Recognition of a Hymenobacter glycosyltransferase by a minibinder

A tyrosine projects from a helix of the target, a glycosyltransferase from Hymenobacter, offering a ring for packing and a hydroxyl for hydrogen bonding. The starting design, a 68-residue minibinder, brings two helices against this tyrosine and pairs its tail with a nearby target strand. Nothing here has been assayed: structures and effects on binding are all predicted.

Target sequence: MEASEPGADEAHDLDHPGDNLTLDKPAVTVQPEYLPPIEFTAERATLRNLLTALPESPGDLNFQIIQYTRFATRLALREQFGVIYAPEWHVWLAGLEIRQLTGRPLVLHVHSLALDRDSLNDRGWILELERLALRRATLVLAASEILAERLQSAYSVAADRIKVVAAHDEEALTVALQSINRN

Starting binder: DDDDDDSSSSLFAIYSKARRAVLAALASGDKEEIEEAIRELSLVQKFMLKVQKDENGDEDDENLIFII

Here is the predicted structure of the unmutated complex.
């Protein structure tokens, strides 16, 4: 198990829950209770672990996210674009995969955070996905000032990577997305 | 606050509906619903990229936004 992640992520506090789960490389993909550990030596290895986080939870949300990622990635690889916009956290895994494969900058839009949602399900695989996405994105759009402050204090996202864009403010959204490649 | 007349607003809303339909179809497990929803998502994505190209003229792909 790789010990450290670069950057602002307190990478290994989440390894304790994941560390109780061995790397999920067994042929037994039908074991739904395992959350595979995060490999921290390379971004590709970490993303691969999230994409192979089997099995789906009983609520099938992890399955939905992984399958959507596979479909969205296939669509993205046949198109030309300069910026990736992931409008909400269910598609952040797709954003990470498309970024990995295309090299295009990723913009996330944050409407809620796993640490603030009152569910134990949000404290495992979903939190690891969220931490990775926030670390890798070029720009993080926070739906409110309170969320922007939470991103800095709880996730160590640098303030200059955050812009406040309300969920329905499509003009501000367009301006923010167009700004990414103007440098 | 129905900005249906704003073409940019309409495109974001249409895409959001297509994305949610794919997620819902995946939750249902119905193969035909999944295939239909994916086809709709693909059409919406291609349409949105064409709209962006037309509005921005001949700017290179660097200005195009892929909305997941």
């Amino acid at each position: 198990m790789e010990a450290s992640e670069p950057g602002a992520d307190e990478a290994h506090d989440l390894d304790h829950p994941g560390d109780n789960l061995t790397l999920d490389k067994p042929a037994v993909t039908v074991q739904p209770e395992y959350l595979p550990p995060i490999e921290f030596t390379a971004e590709r290895a970490t993303l691969r672990n999230l994409l192979t986080a089997l099995p789906e939870s009983p609520g099938d949300l992890n399955f939905q996210i992984i399958q959507y990622t596979r479909f969205a990635t296939r669509l993205a690889l046949r198109e030309q674009f300069g910026v990736i916009y992931a409008p909400e956290w269910h598609v952040w895994l797709a954003g990470l995969e498309i970024r990995q494969l295309t090299g295009r900058p990723l913009v996330l839009h944050v409407h809620s955070l796993a640490l603030d949602r009152d569910s134990l399900n949000d404290r495992g695989w979903i939190l690891e996905l969220e931490r990775l996405a926030l670390r890798r994105a070029t720009l993080v759009l926070a739906a409110s000032e309170i969320l922007a402050e939470r991103l800095q204090s709880a996730y160590s996202v640098a303030a200059d990577r955050i812009k406040v864009v309300a969920a329905h403010d499509e003009e501000a959204l367009t301006v923010a997305l167009q700004s990414i490649n103007r440098n | 606050d129905d900005d249906d007349d704003d073409s940019s607003s309409s495109l974001f809303a249409i895409y959001s509906k297509a994305r949610r339909a794919v997620l819902a179809a995946l939750a249902s497990g119905d193969k035909e619903e999944i295939e239909e929803a994916i086809r709709e998502l693909s059409l919406v994505q291609k349409f949105m990229l064409k709209v962006q190209k037309d509005e921005n003229g001949d700017e290179d792909d660097e200005n195009l936004i892929f909305i997941i």

The tyrosine is target Y68. Every substitution is in the binder, and each mutant is made from and compared with the template, the best design so far.

Against the template, the L23W+L41E+I65K mutant loses on predicted affinity. On the first helix, W23 reaches further, to target Q64, I65 and V91, while on the second, E41 trades target L75 for F71 and hydrogen-bonds to Y68. In the tail, K65 still rests on target L177. Placing charges against nonpolar surface may cost more than the tryptophan gains.

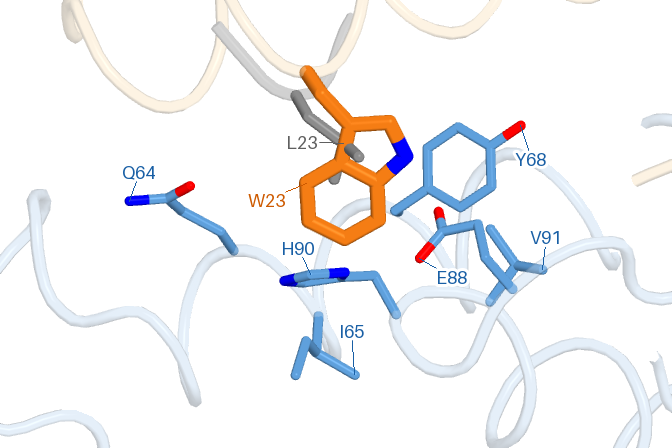
L23W among target Q64, I65, Y68 and H90, with the old side chain gray, the new orange and the target blue. Each close-up shows one of several predicted models, with close polar atoms joined by dashes; only those that persist from model to model count as bonds in the text.

The L26N+A27N mutant is dropped, with far worse computed binding. L26, on the first helix, lies against target Q64, Q67 and Y68, whereas N26 only grazes the latter two. A new hydrogen bond from N27 to target Q64 seems poor compensation for that packing.

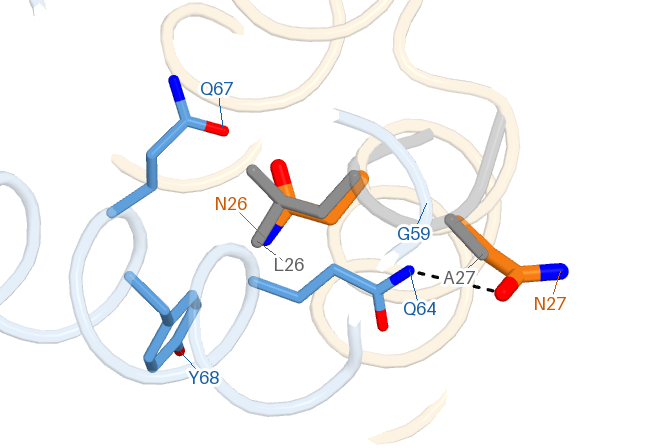
L26N+A27N near target Q64, Q67 and Y68, with the old binder laid onto the new pose.

The R19G+F66N mutant is expected to bind far less avidly than the template. G19, on the first helix, forfeits the salt bridge to target E88. N66 keeps the tail's strand pairing but leaves target L75, A76 and I98, and the binder shifts. Either loss could be responsible.

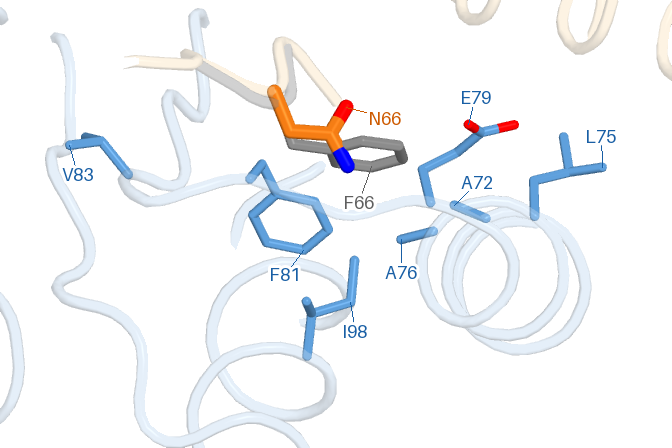
F66N beside target L75, A76, F81 and I98.

Against the template, R19K+I34L+E62D loses heavily on modelled affinity. K19 and the loop residue D62 preserve the salt bridges to target E88 and R104, but lysine lacks arginine's packing on target P87 and V91, and L34, on the second helix, loses a faint contact with target F71. Matching charges is apparently not enough.

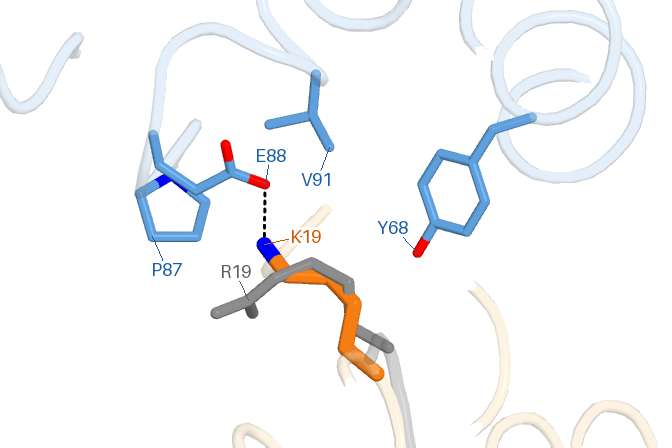
R19K beside target Y68, P87, E88 and V91.

The F12V+L49S+F66I mutant is set aside; it is predicted to bind worse. On the first helix, V12 retains target E170 but no longer reaches Y85 or L173, and on the second, S49 hardly meets target E79. I66 exchanges target L75 and I98 for E79 and I84. All three side chains shrink, which plausibly loosens the fit.

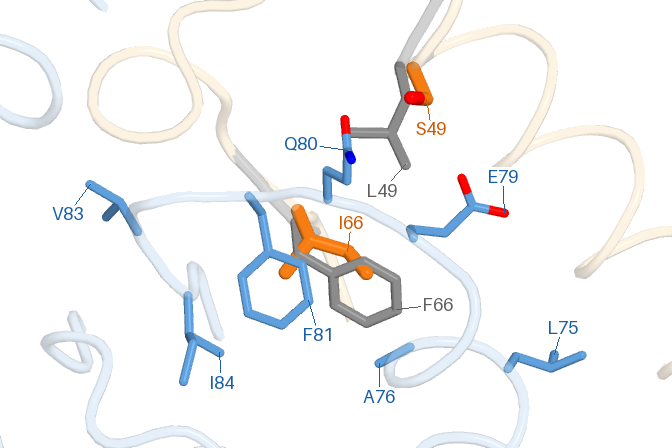
F66I+L49S near target L75, A76, E79 and F81.

The F12A+R19W mutant is predicted to bind much less avidly than the template. Alanine removes the ring that covers target Y85, E170 and L173. W19 leans on target E88 but cannot pair with its charge, and it does not pack on Y68. Bulk alone seems no replacement for the arginine, though F12A may share the blame.

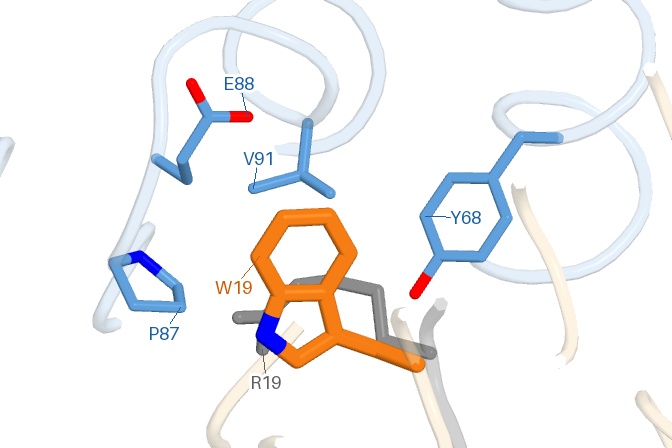
R19W beside target Y68, P87, E88 and V91.

Against the template, S9G+L64F+I68V loses by a wide margin on computed affinity. The binder's last residue, I68, sits in a nonpolar pocket, where the shorter valine misses target I84 and I98. F64 keeps the loop's contact with target F81, but binder E62 loses its salt bridge. G9 gives up a slight touch on target E170 and may also destabilize the first helix.

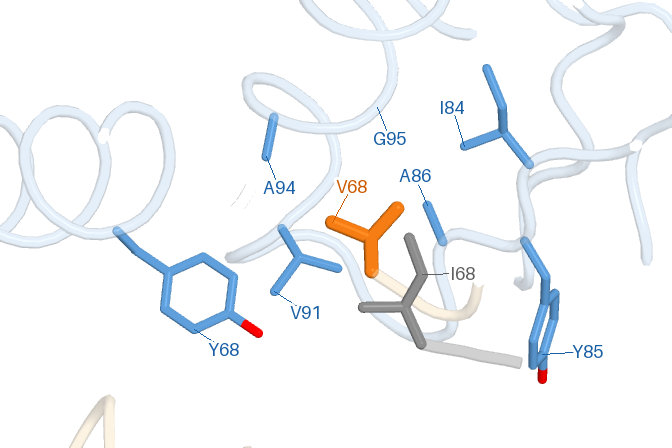
I68V among target I84, Y85, A86, V91 and A94.

The R19N+I38V mutant is discarded, its modelled binding being far worse. N19 hydrogen-bonds to target Y68 but makes no salt bridge to E88. V38, on the second helix, still meets target F71, while binder F66 slips from target L75 and I98. The missing charge pair and looser tail are both plausible causes.

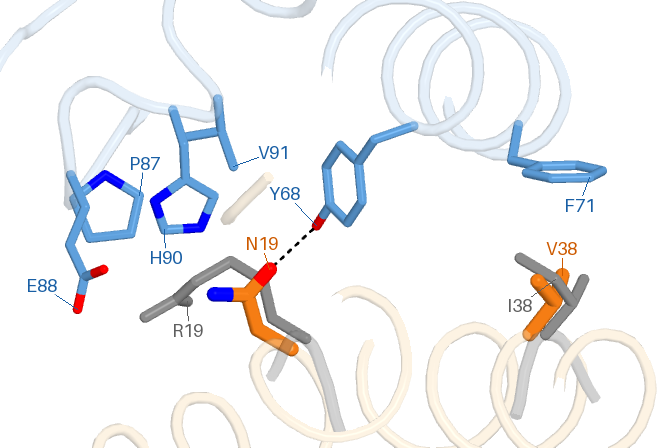
R19N+I38V near target Y68, F71 and E88.

The E62M+L64H mutant is expected to bind far less tightly than the template. M62 lies against target R104 without complementing its charge, and it takes over the backbone hydrogen bond to target G82 from binder D61. H64 presents a more polar side chain to target F81. Each position thus appears less suited to its partner.

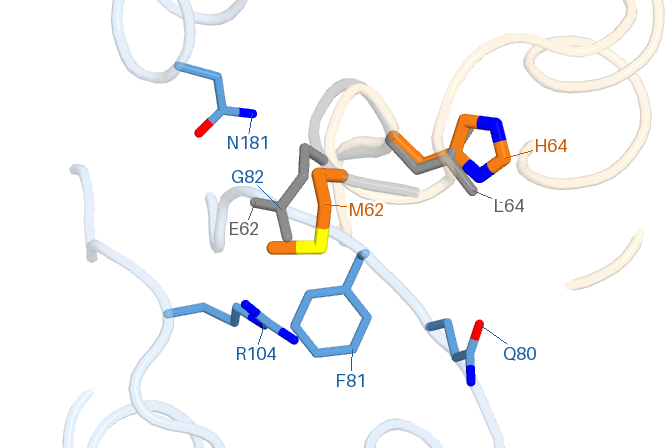
E62M+L64H near target F81, G82, R104 and N181.

Against the template, A27P+D61N loses heavily on predicted affinity. P27 contacts target D60 and Q64, while binder L26 loses its hold on Q64. In the loop, N61 keeps the backbone bond to target G82 and adds contact with Q80. These contacts do not explain so large a loss; proline may strain the first helix.

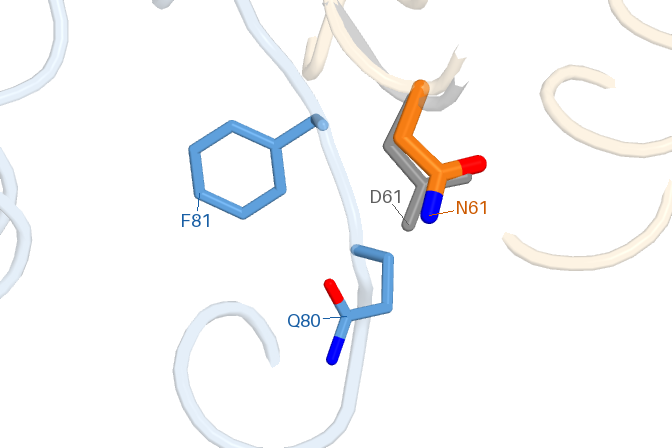
D61N beside target Q80 and F81.

The L49H+I67D mutant is dropped; its computed binding is far worse. In the template, L49 rests on target E79, and I67 on target Y85 and P87. The mutant cannot be placed reliably, so its contacts are unknown. Aspartate is a poor strand former and probably ill suited to those two rings.

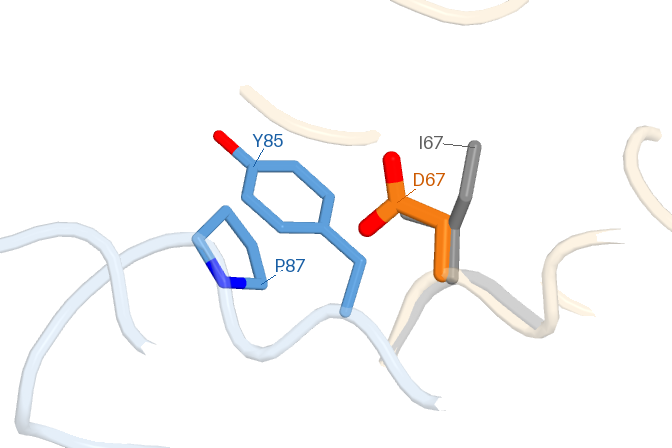
I67D beside target Y85 and P87.

The F12L+L23S+L26M mutant is predicted to bind less avidly than the template. M26 keeps the leucine's partners, but L12 loses target Y85 and L173, and S23 loses target Y68 and H90. New contacts from binder Y15 and Q45 apparently fail to make up for the thinner packing.

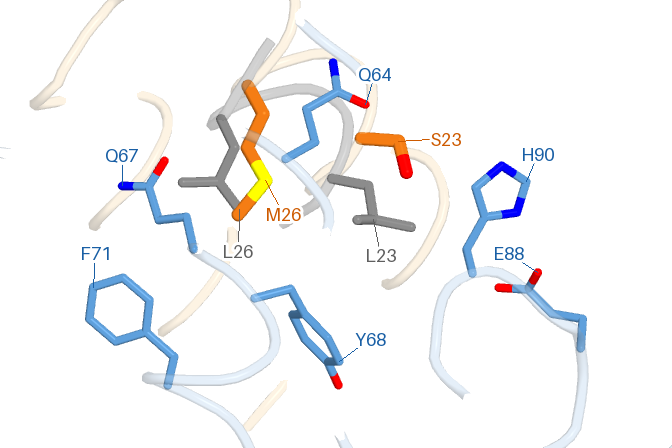
L26M+L23S near target Q64, Q67, Y68 and H90.

Against the template, I65F+I68E falls far behind on modelled affinity. No dependable arrangement of the complex emerges. In the template, binder I65 touches target L177, and I68 sits among target I84, A86, V91, A94 and I98. Burying a carboxylate there would probably be costly, although its effect is not separated from that of I65F.

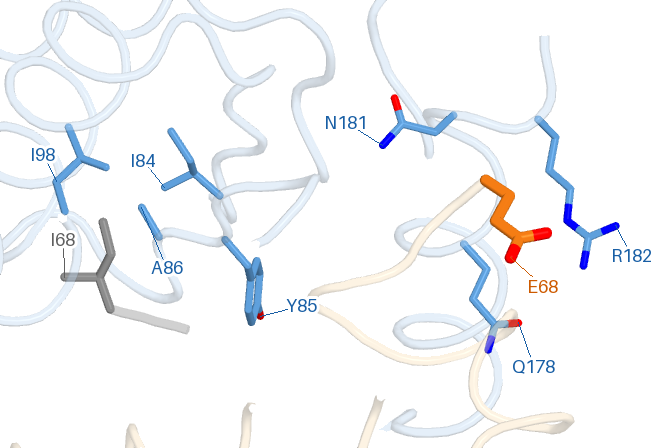
I68E near target I84, Y85, A86 and I98, with the mutant laid onto the template's pose.

The L23V+I65F mutant is expected to bind much more weakly than the template. F65 adds target V83 to its contact with L177, but V23 makes no lasting contact at all. Binder R19 also leaves target P87 and V91, and binder F66 leaves target I98. Valine may be too short, and the new ring may disturb its neighbour in the strand.

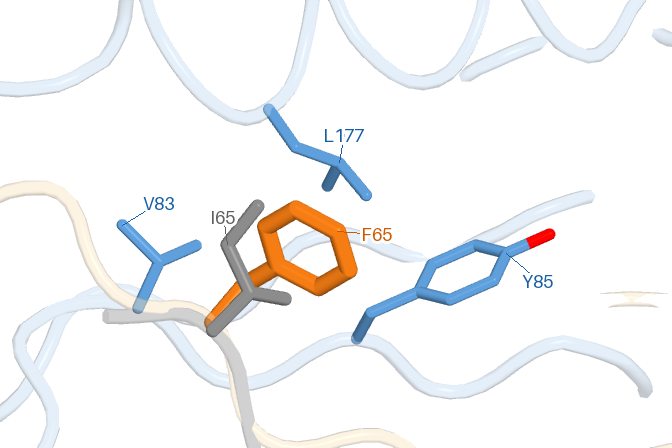
I65F beside target V83, Y85 and L177.

Against the template, D61P+I67V wins on predicted affinity, and both substitutions are carried forward. P61 retains the backbone bond to target G82 and adds packing on Q80, while V67 covers target Y85 and P87 as isoleucine does. Proline may hold the loop in its bound shape, and it removes a charge from an acidic stretch of the binder, but neither substitution is tested alone.

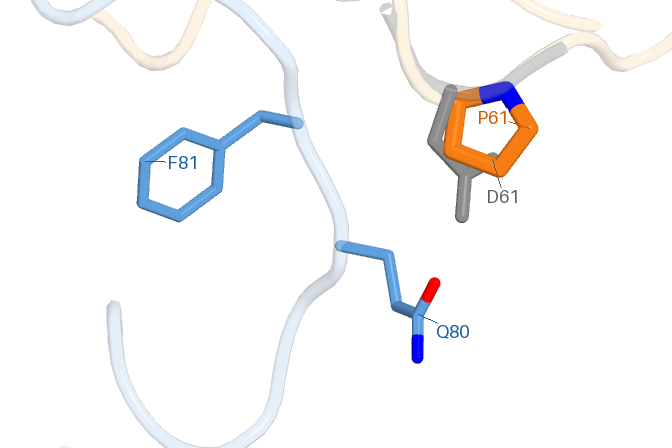
D61P beside target Q80 and F81.

The F12R+L23F+M48L mutant is kept as the new template, with better computed binding. R12 gives up target Y85 but stays against L173, forms a salt bridge to E170 and hydrogen-bonds to T174. F23 extends its packing beyond target Y68 and H90 to Q64, I65 and V91. L48 has no stable target contact, while nearby binder K46 gains a salt bridge to target E79. The gain plausibly combines charge pairing with broader packing; W23 reaches the same partners in a losing mutant, so that packing is no guarantee.

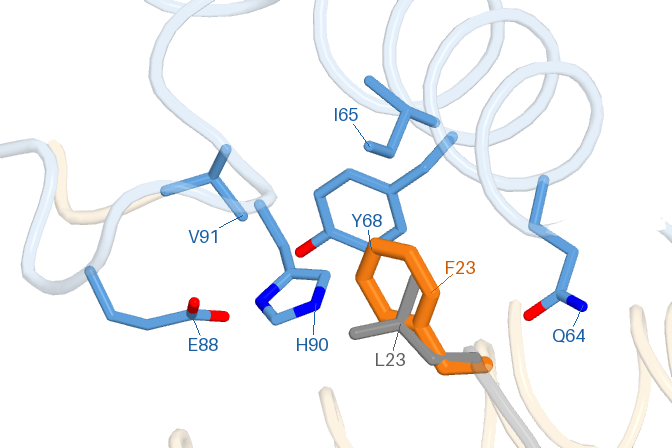
L23F among target Q64, I65, Y68, H90 and V91.

The V22I+Q45Y mutant is predicted to bind far less avidly than the template. In the template, V22 on the first helix touches target Y68, and Q45 on the second touches target L75. The mutant's position on the target is uncertain, so crowding by the larger side chains is only a conjecture.

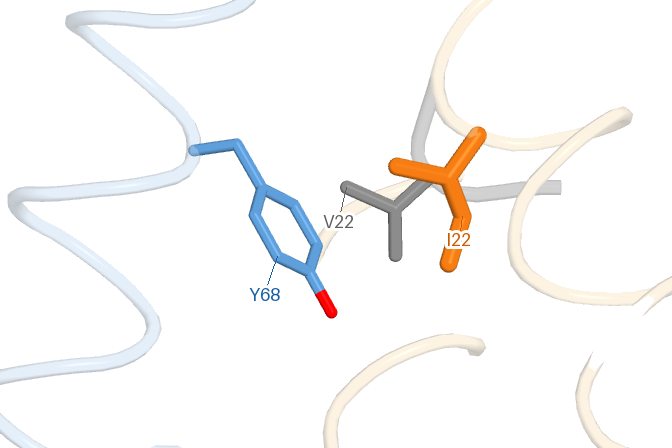
V22I beside target Y68.

Against the template, D5K+R20S+E62D ties on modelled affinity and is not adopted. Binder positions 5 and 20 make no persistent target contact before or after, and D62 keeps both the salt bridge to target R104 and the backbone hydrogen bond to N181. This tolerance suggests that the earlier loss with E62D owes more to R19K or I34L, though the templates differ.

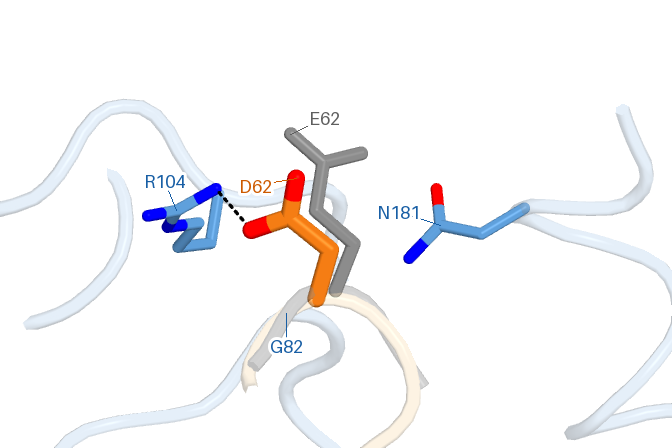
E62D near target G82, R104 and N181.

The best design overall carries F12R+L23F+M48L+D61P+I67V. It is predicted to bind better than the starting design, and its interface is modelled with confidence.

Final binder: DDDDDDSSSSLRAIYSKARRAVFAALASGDKEEIEEAIRELSLVQKFLLKVQKDENGDEDPENLIFVI

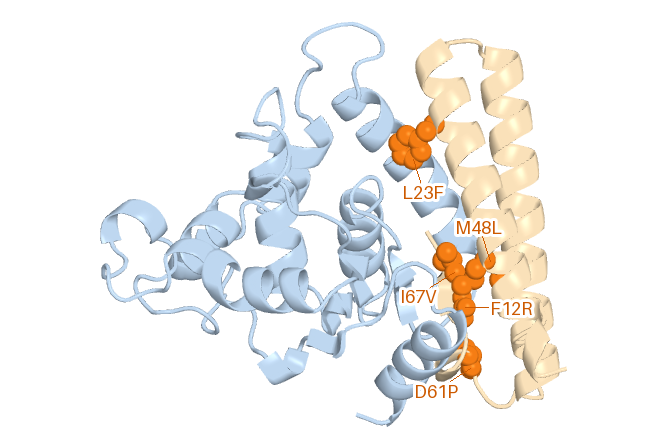
The whole final complex, with the target pale blue, the binder pale orange and the side chains that differ from the start as orange spheres.

Since every mutant combines substitutions, the preferences of single positions are inferred. Around target Y68, the predictions favor nonpolar packing from binder V22, F23, L26 and L41, with I38 against target F71. They favor complementary charges nearby: arginines at binder 12 and 19 for target E170 and E88, lysine at binder 46 for target E79, and an acid at binder 62 for target R104. In the tail, they favor proline at 61 and nonpolar residues from 64 to 68, with the backbone paired to target V83 and Y85 and with binder F66 and I68 reaching target I98. They disfavor mutants that replace binder R19, put small side chains at 12 or 23, enlarge 22 and 45 together, insert proline into the first helix, or bring polar or charged groups into the tail's nonpolar contacts.